# Changes to a minibinder against FlgA

The target was the flagella basal body P-ring formation protein FlgA from Thalassococcus, possibly a single domain of it.

Target sequence: MKLVSALLTTVLSASTAFADSIVAARNIRPYEVLTADMLLTVPDSVDGAAMHADQLLGMEASVALFSGRTIMLSQVAPPAVVERNAIVPLIFTQGALSIEVEGRALGRGSVGERIRAMNLQSKTSLTAIVQPNGTLLVTE

Starting binder sequence: RERERERRRRRRRRLRRALRRLERLFRRMVAAARRSGSGSSETMELLSKIYKKIAKEIFRRFF

The predicted pose of the binder on its target:
């Protein structure tokens, strides 16, 4: 009798360890940054879905998300720090030399992304890497 | 079709070569100033400022 009771207790404890998923609490537009009020945790495991709100907080929606629908990890991305047409510094470095000029982003991008940009003085386009501080590091 | 990309690469290489030549000239000027005893902090600051100004003008010609 004691062995059977121990097995039942163990089984019940294991059944509470299953993964959750996150659904949208309201309609979410593309490029909106996800906040806690937009997310609801549900006791439903879905392959490819976010399992914890922490995986989604501060990310941005890549597509529209609809109220009550499961949020898939493929539907979010790191938030852009540079918007298309933003006026941002272009930084060129060589050795200890650092040159800064005014530029226009020709694409939207998150940290580490390669985007096209234009030097506003020369009107020459170039490729740059988005920096955490919102500047563009010239590469080509 | 890829000719614009190749022109940008050549421009980039010319810029980097020009900036390397400027840096070498600057290092020679600093070394010469130190050998002649003209290596005050004000002199070094002026040389550095001129170097950066010329480098920025060279960059603007290519980009």
């Amino acid at each position: 009798m004691k062995l059977v009771s121990a097995l039942l207790t163990t089984v019940l404890s294991a059944s509470t360890a299953f993964a959750d998923s996150i659904v949208a609490a309201r309609n979410i537009r593309p490029y909106e940054v996800l906040t806690a009020d937009m997310l609801l945790t549900v006791p439903d495991s879905v392959d490819g879905a976010a399992m914890h709100a922490d995986q989604l907080l501060g990310m941005e929606a890549s597509v529209a998300l609809f109220s009550g629908r499961t949020i898939m990890l493929s539907q979010v991305a790191p938030p852009a720090v540079v918007e298309r047409n933003a006026i941002v510094p272009l930084i060129f470095t060589q050795g200890a030399l650092s040159i800064e000029v005014e530029g226009r982003a020709l694409g939207r991008g998150s940290v580490g992304e390669r985007i096209r940009a234009m030097n506003l003085q020369s009107k020459t386009s170039l490729t740059a890497i988005v920096q955490p501080n919102g500047t563009l590091l010239v590469t080509e | 079709r890829e000719r614009e990309r190749e022109r940008r690469r050549r421009r980039r290489r010319r810029l980097r070569r020009a900036l390397r030549r400027l840096e070498r000239l600057f290092r020679r000027m600093v070394a010469a100033a130190r050998r002649s005893g003209s290596g005050s902090s004000e002199t070094m600051e002026l040389l550095s400022k001129i170097y950066k100004k010329i480098a920025k003008e060279i960059f603007r010609r290519f980009f």

Every structure, gain, loss and unchanged result here was estimated by computation rather than measured.

## Trial 1: L19I

Binder Leu19, in the first helix, lay against target Phe92 and Leu97. Replacing it with isoleucine was expected to hurt, so the starting sequence remained the working design. The model could not place the variant reliably. Since both side chains are equally large and nonpolar, branching nearer the backbone may have spoiled the fit or strained the helix.

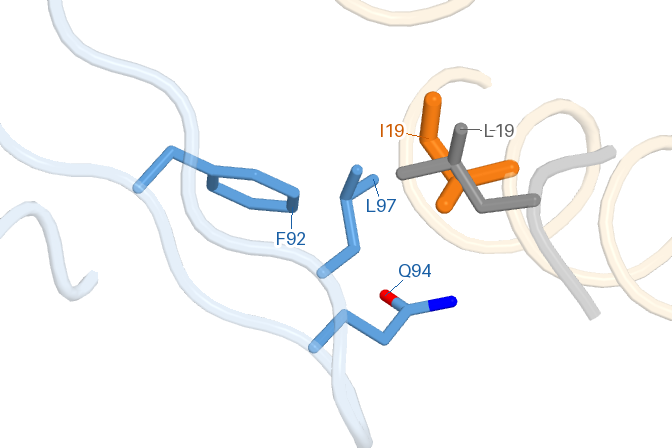
L19I near target Phe92, Gln94 and Leu97, with the old side chain gray, the new one orange and target residues blue. In every panel, a dashed line is a polar contact in that particular model; a bond that most other predictions lack is treated as absent in the text.

## Trial 2: R11W+R16N+R60N

Binder Arg11 grazed target Thr124, Arg16 rested on target Gln94 with a backbone hydrogen bond, and Arg60, in the second helix, hydrogen-bonded to target Gln121. By the model, the variant was far more likely to bind, and it became the working design.

Trp11 found no steady partner, Asn16 kept only the packing, and Asn60 bonded to both target Asn119 and Gln121. Binder Ala55 and Phe63 also reached target Ile99 and Val138, respectively. The shorter Asn60 may have let the second helix settle closer, though no change was isolated.

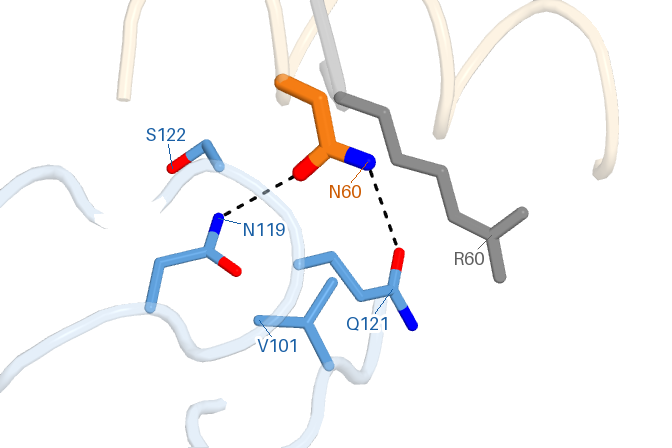
R60N beside target Asn119, Gln121 and Ser122.

## Trial 3: L15V+F63L

Binder Leu15 touched target Phe92. The binder's terminal Phe63 lay against target Leu126, Val138 and Glu140, its backbone bonding to Asn119 and Ser122. Shrinking both was expected to hurt badly, and neither change was kept. No dependable complex emerged; lost nonpolar bulk at either site could have been responsible.

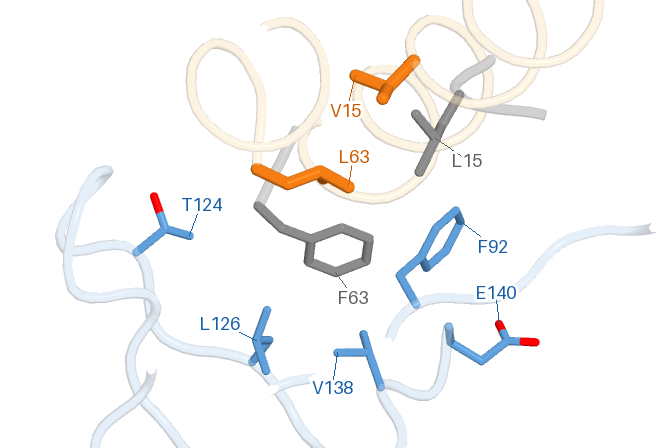
L15V+F63L with target Phe92, Leu126, Val138 and Glu140.

## Trial 4: N16Q+N60G+F63G

Binder Asn16 contacted target Gln94, Asn60 bonded to target Asn119 and Gln121, and Phe63 covered the target patch around Leu126. The model rated the variant much less likely to bind, and it was dropped. Its placement was uncertain. The glycines removed an amide and an aromatic ring, and probably loosened the binder's end too.

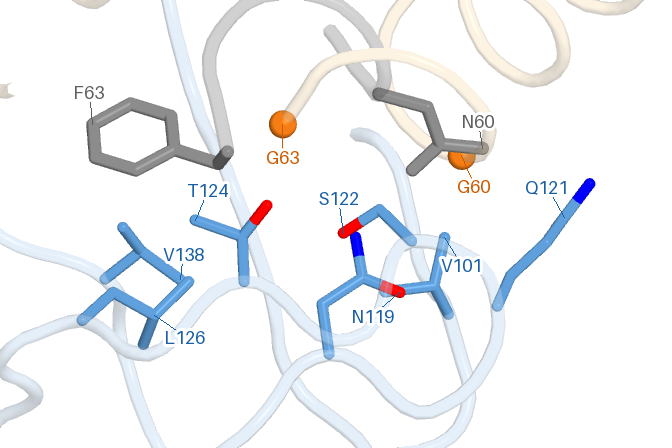
N60G and F63G near target Asn119, Gln121, Leu126 and Val138.

## Trial 5: N16K

Binder Asn16, resting on target Gln94, became lysine. This was expected to make little difference, and the working design kept Asn16. Lys16 held the packing and added a backbone hydrogen bond to Gln94, while binder Arg12 lost its bond to the backbone of target Thr139. The two effects may have cancelled.

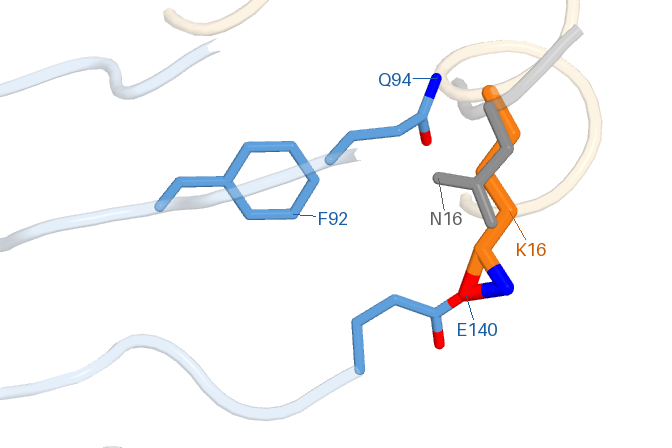
N16K with target Phe92, Gln94 and Glu140.

## Trial 6: R12L+L15R+F63L

Binder Arg12 and Leu15 both touched target Phe92, Arg12 also bonded to target Thr139, and Phe63 sat against target Leu126 and Val138. Binding became far less likely, by the model, and the changes were discarded. No trustworthy contacts were available. A charge at nonpolar position 15 was one plausible cause, and the lost ring at 63 another.

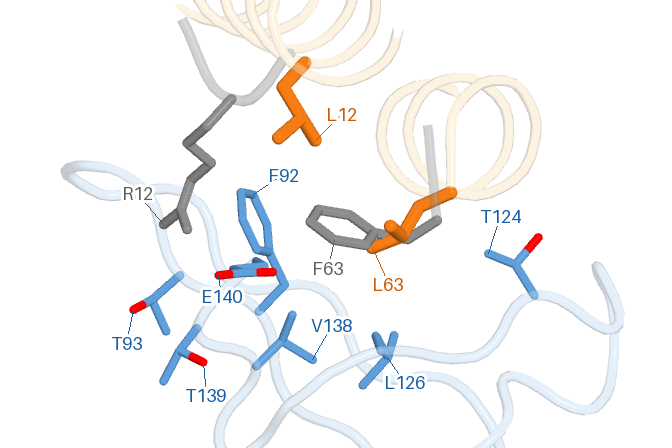
R12L and F63L among target Phe92, Leu126, Val138 and Thr139.

## Trial 7: F59D

Binder Phe59 nestled among target Phe92, Ile99, Val101 and Val138. Aspartate there was expected to hurt severely, so Phe59 stayed. The model found no convincing bound arrangement, probably because a small carboxylate could not fill this hydrophobic patch and would be costly to bury away from water.

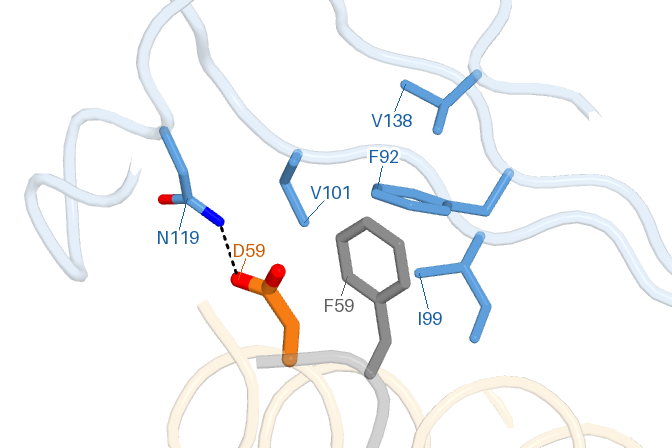
F59D amid target Phe92, Ile99, Val101 and Val138.

## Trial 8: R12M+N16E

Binder Arg12 leaned on target Phe92 and bonded to the backbone of Thr139, while binder Asn16 touched target Gln94. Together the changes were expected to help, and both entered the working design.

Met12 kept the Phe92 contact without the hydrogen bond, and Glu16 added a backbone bond to Gln94, although binder Phe63 slipped off target Val138. Uncharged methionine may have suited the aromatic surface better, but the credit could not be divided.

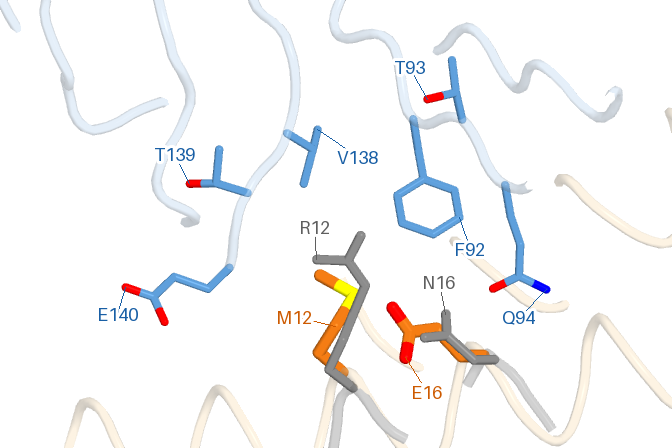
R12M+N16E beside target Phe92, Gln94 and Thr139.

## Trial 9: A55M+N60G

Binder Ala55 sat against target Leu97 and Ile99, and Asn60 bonded to target Asn119 and Gln121. The model made this variant much less likely to bind, and it was set aside. It could not be positioned with confidence. Methionine may have crowded a tight spot, while glycine gave up the amide's hydrogen bonds.

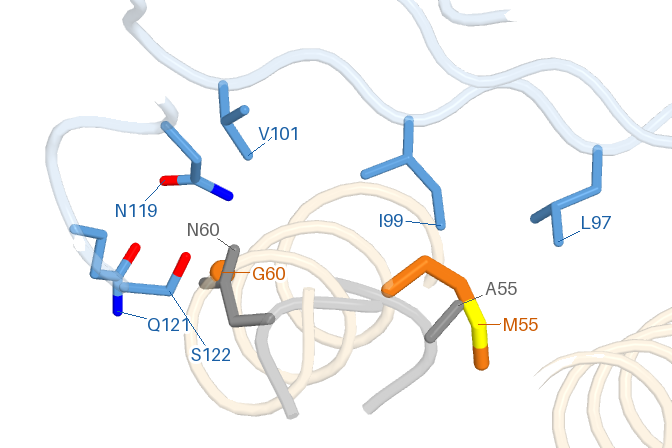
A55M+N60G with target Leu97, Ile99, Asn119 and Gln121.

## Trial 10: M12R+E16R+N60R

Binder Met12, Glu16 and Asn60, which met target Phe92, Gln94 and the Asn119/Gln121 pair respectively, reverted to arginine. This was expected to hurt greatly, and the working design stood. No reliable structure explained the loss, but it suggested that at least one of these positions had contributed to the earlier gains.

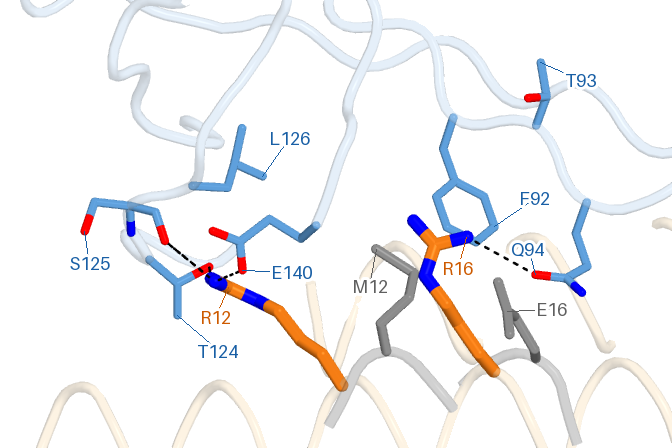
M12R and E16R near target Phe92, Gln94 and Glu140.

## Trial 11: M12N

Binder Met12, lying on target Phe92, became asparagine. The variant was less likely to bind, by the model, so methionine was retained. Asn12 left Phe92 and only brushed target Glu140. Binder Leu19 gained contact with target Gln94, but Phe63 lost its backbone bond to target Asn119. A short polar side chain apparently could not replace methionine's nonpolar reach.

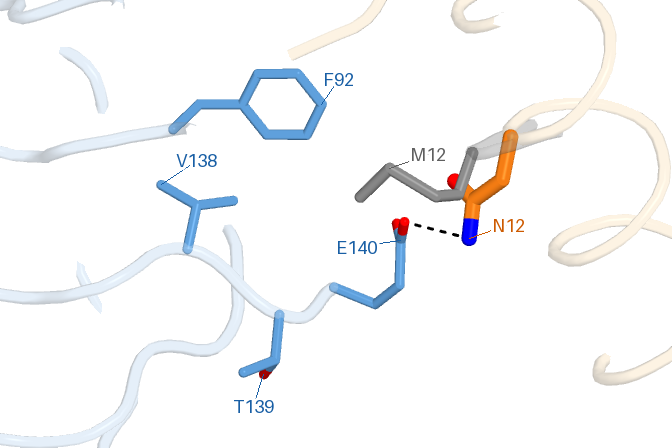
M12N with target Phe92, Thr139 and Glu140.

## Trial 12: R5K+R8G+F63H

Binder Arg5 skimmed target Glu140, and Arg8 formed a salt bridge with it while lying near the like-charged target Arg116. Binder Phe63 touched target Leu126 and Glu140. The combination was expected to hurt and was not adopted.

Lys5 and Gly8 made no lasting contacts. His63 kept the packing and added a backbone bond to target Thr124, and binder Met12 reached Glu140. The lost salt bridge, a glycine within the helix or the more polar ring may have outweighed these additions.

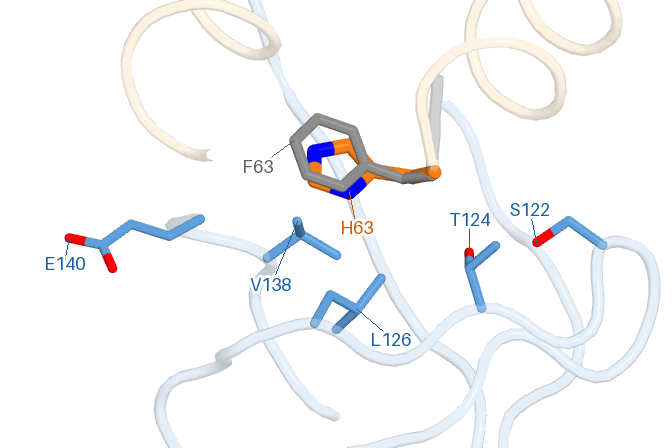
F63H beside target Thr124, Leu126 and Glu140.

## Trial 13: A55E+K56Y

Binder Ala55 contacted target Leu97 and Ile99, and Lys56 lay along target Ile99 and Val101. By the model, replacing both left binding far less likely, and the pair was rejected. The bound arrangement was unresolved. Either a carboxylate or a bulky ring could have fitted poorly against these nonpolar strand residues.

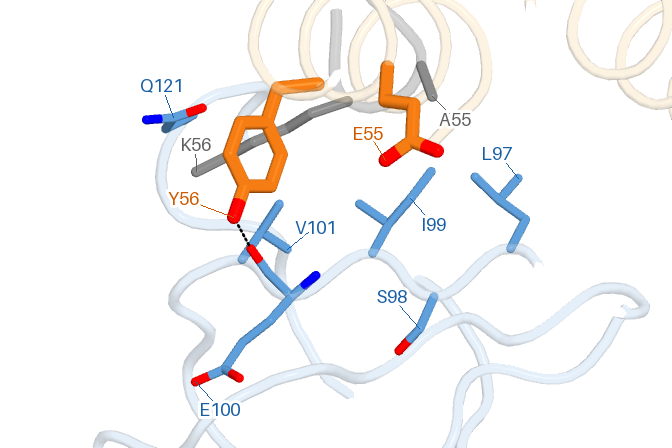
A55E+K56Y along target Leu97, Ile99, Glu100 and Val101.

## Trial 14: W11R

Binder Trp11, which had no stable contact with the target, returned to arginine. The change was expected to help and joined the working design. Arg11 hydrogen-bonded to the backbone of target Ser125, and binder Phe63 regained target Val138. A long hydrogen-bond donor seemed more useful here than an idle ring, suggesting that the gain in trial 2 had come from the other changes.

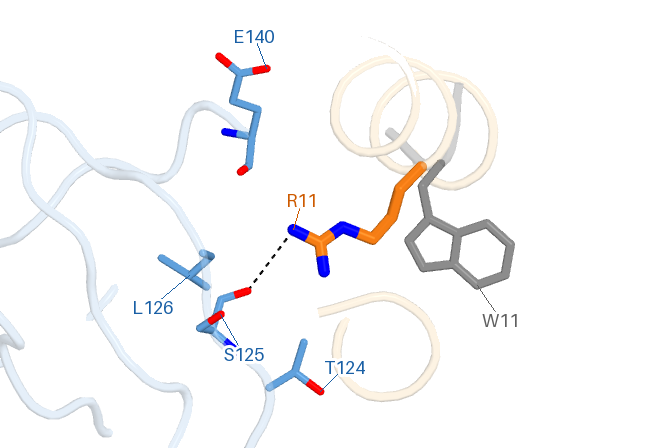
W11R near target Thr124, Ser125 and Leu126.

## Trial 15: A55E

Binder Ala55, against target Leu97 and Ile99, became glutamate, this time alone. The model judged binding less likely, and alanine stayed. Glu55 touched the same residues and binder Leu19 gained Ile99. However, binder Tyr51 lost target Leu97, Met12 lost target Thr139, and Glu16 lost its backbone bond to target Gln94. Accommodating a larger, charged group probably shifted both helices.

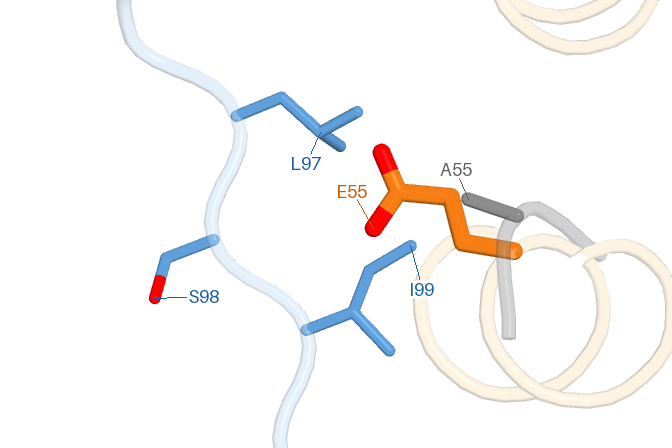
A55E against target Leu97, Ser98 and Ile99.

## Trial 16: M12G+L15Y

Binder Met12 touched target Phe92 and Thr139, and Leu15 shared Phe92. These changes were expected to hurt considerably and were not carried forward. Gly12 had no steady contact. Tyr15 still met Phe92, but binder Leu19 moved from Phe92 to target Gln94, which binder Glu16 released. Losing methionine while adding a larger neighbor may have disturbed the first helix's seating.

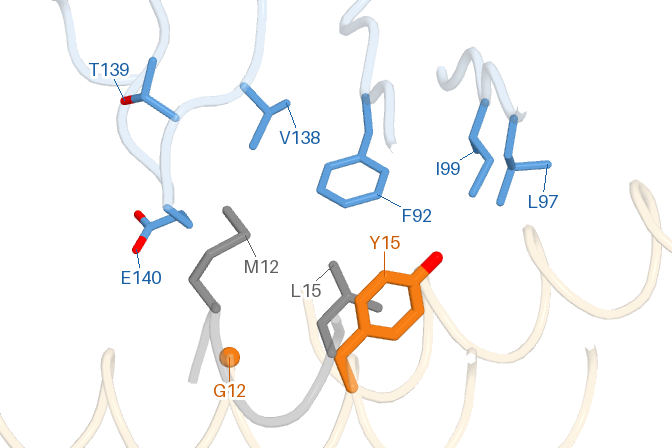
M12G+L15Y with target Phe92, Leu97 and Thr139.

## Trial 17: L15F+E16R

Binder Leu15 lay on target Phe92, and Glu16 held target Gln94 through packing and a backbone bond. The variant was about as likely to bind, by the model, so the working design was unchanged. Both new residues touched Phe92 and Arg16 hydrogen-bonded to Gln94, while binder Phe63 lost target Val138. Phenylalanine seemed an adequate nonpolar substitute, at least in this pairing.

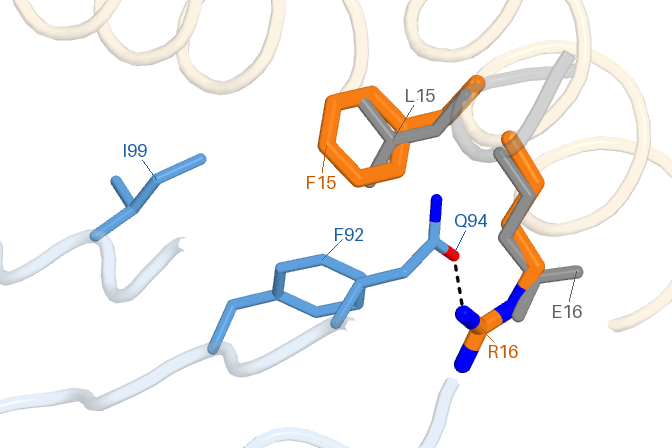
L15F+E16R beside target Phe92, Gln94 and Ile99.

## Trial 18: R5W+E16R

Binder Arg5 had only a glancing contact with target Glu140, and Glu16 rested on target Gln94. The pair was expected neither to help nor to hurt, and was not kept.

Trp5 found no steady partner. Arg16 lay against target Phe92 and Gln94, bonding to Gln94 and the backbone of Thr93. Meanwhile binder Arg11, Met12 and Phe63 lost target Ser125, Thr139 and Val138, respectively, which may have offset the local gain.

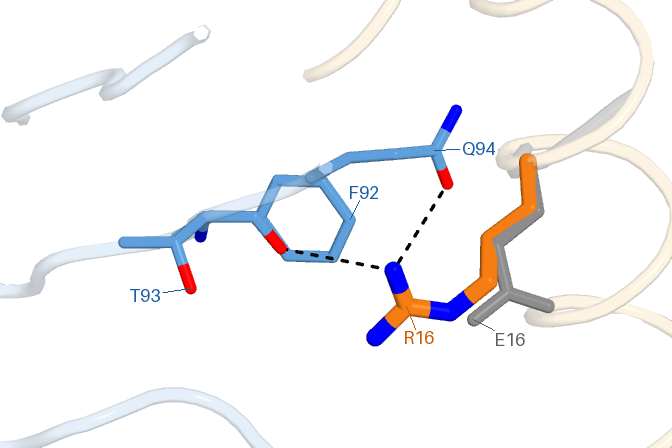
E16R with target Phe92, Thr93 and Gln94.

## The final design: R12M+R16E+R60N

The best design came from trial 14 and was, by the model, far more likely to bind than the start, with a confidently predicted interface. Position 11 had returned to arginine, leaving three net changes.

Final binder sequence: RERERERRRRRMRRLERALRRLERLFRRMVAAARRSGSGSSETMELLSKIYKKIAKEIFNRFF

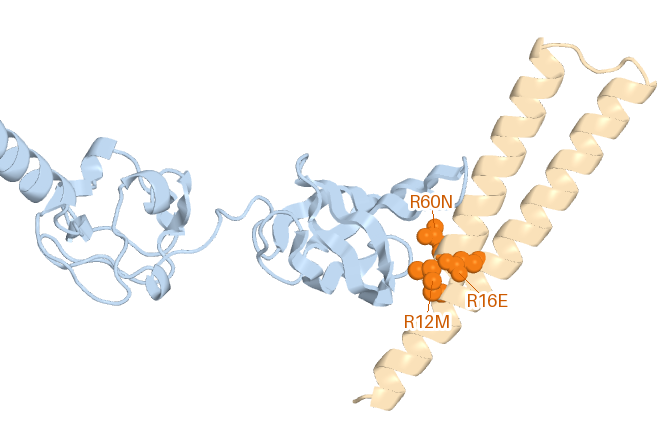
The whole final complex, with the target pale blue, the binder pale orange and side chains differing from the start as orange spheres.

## What this target wants from a binder

The predictions favored nonpolar cover for target Phe92, Leu97, Ile99, Val101 and Val138. On the binder, that meant aromatic Phe59, leucine at 19, methionine at 12, a sizeable hydrophobe at 15 and small Ala55, flanked by Tyr51 and Lys56. Phe63 extended the cover to target Leu126; every variant lacking it fared worse, though it was never changed alone.

Around this patch, the predictions favored hydrogen bonds from binder Asn60 to target Asn119 and Gln121, from binder Arg11 to the backbone of target Ser125, and from the Phe63 backbone to target Asn119 and Ser122. Binder position 16, beside target Gln94, accepted polar side chains of either charge.

The changes to avoid were acidic residues at binder positions 55 and 59, isoleucine at 19 and asparagine at 12. Every combination that put glycine at the interface was also predicted to weaken binding.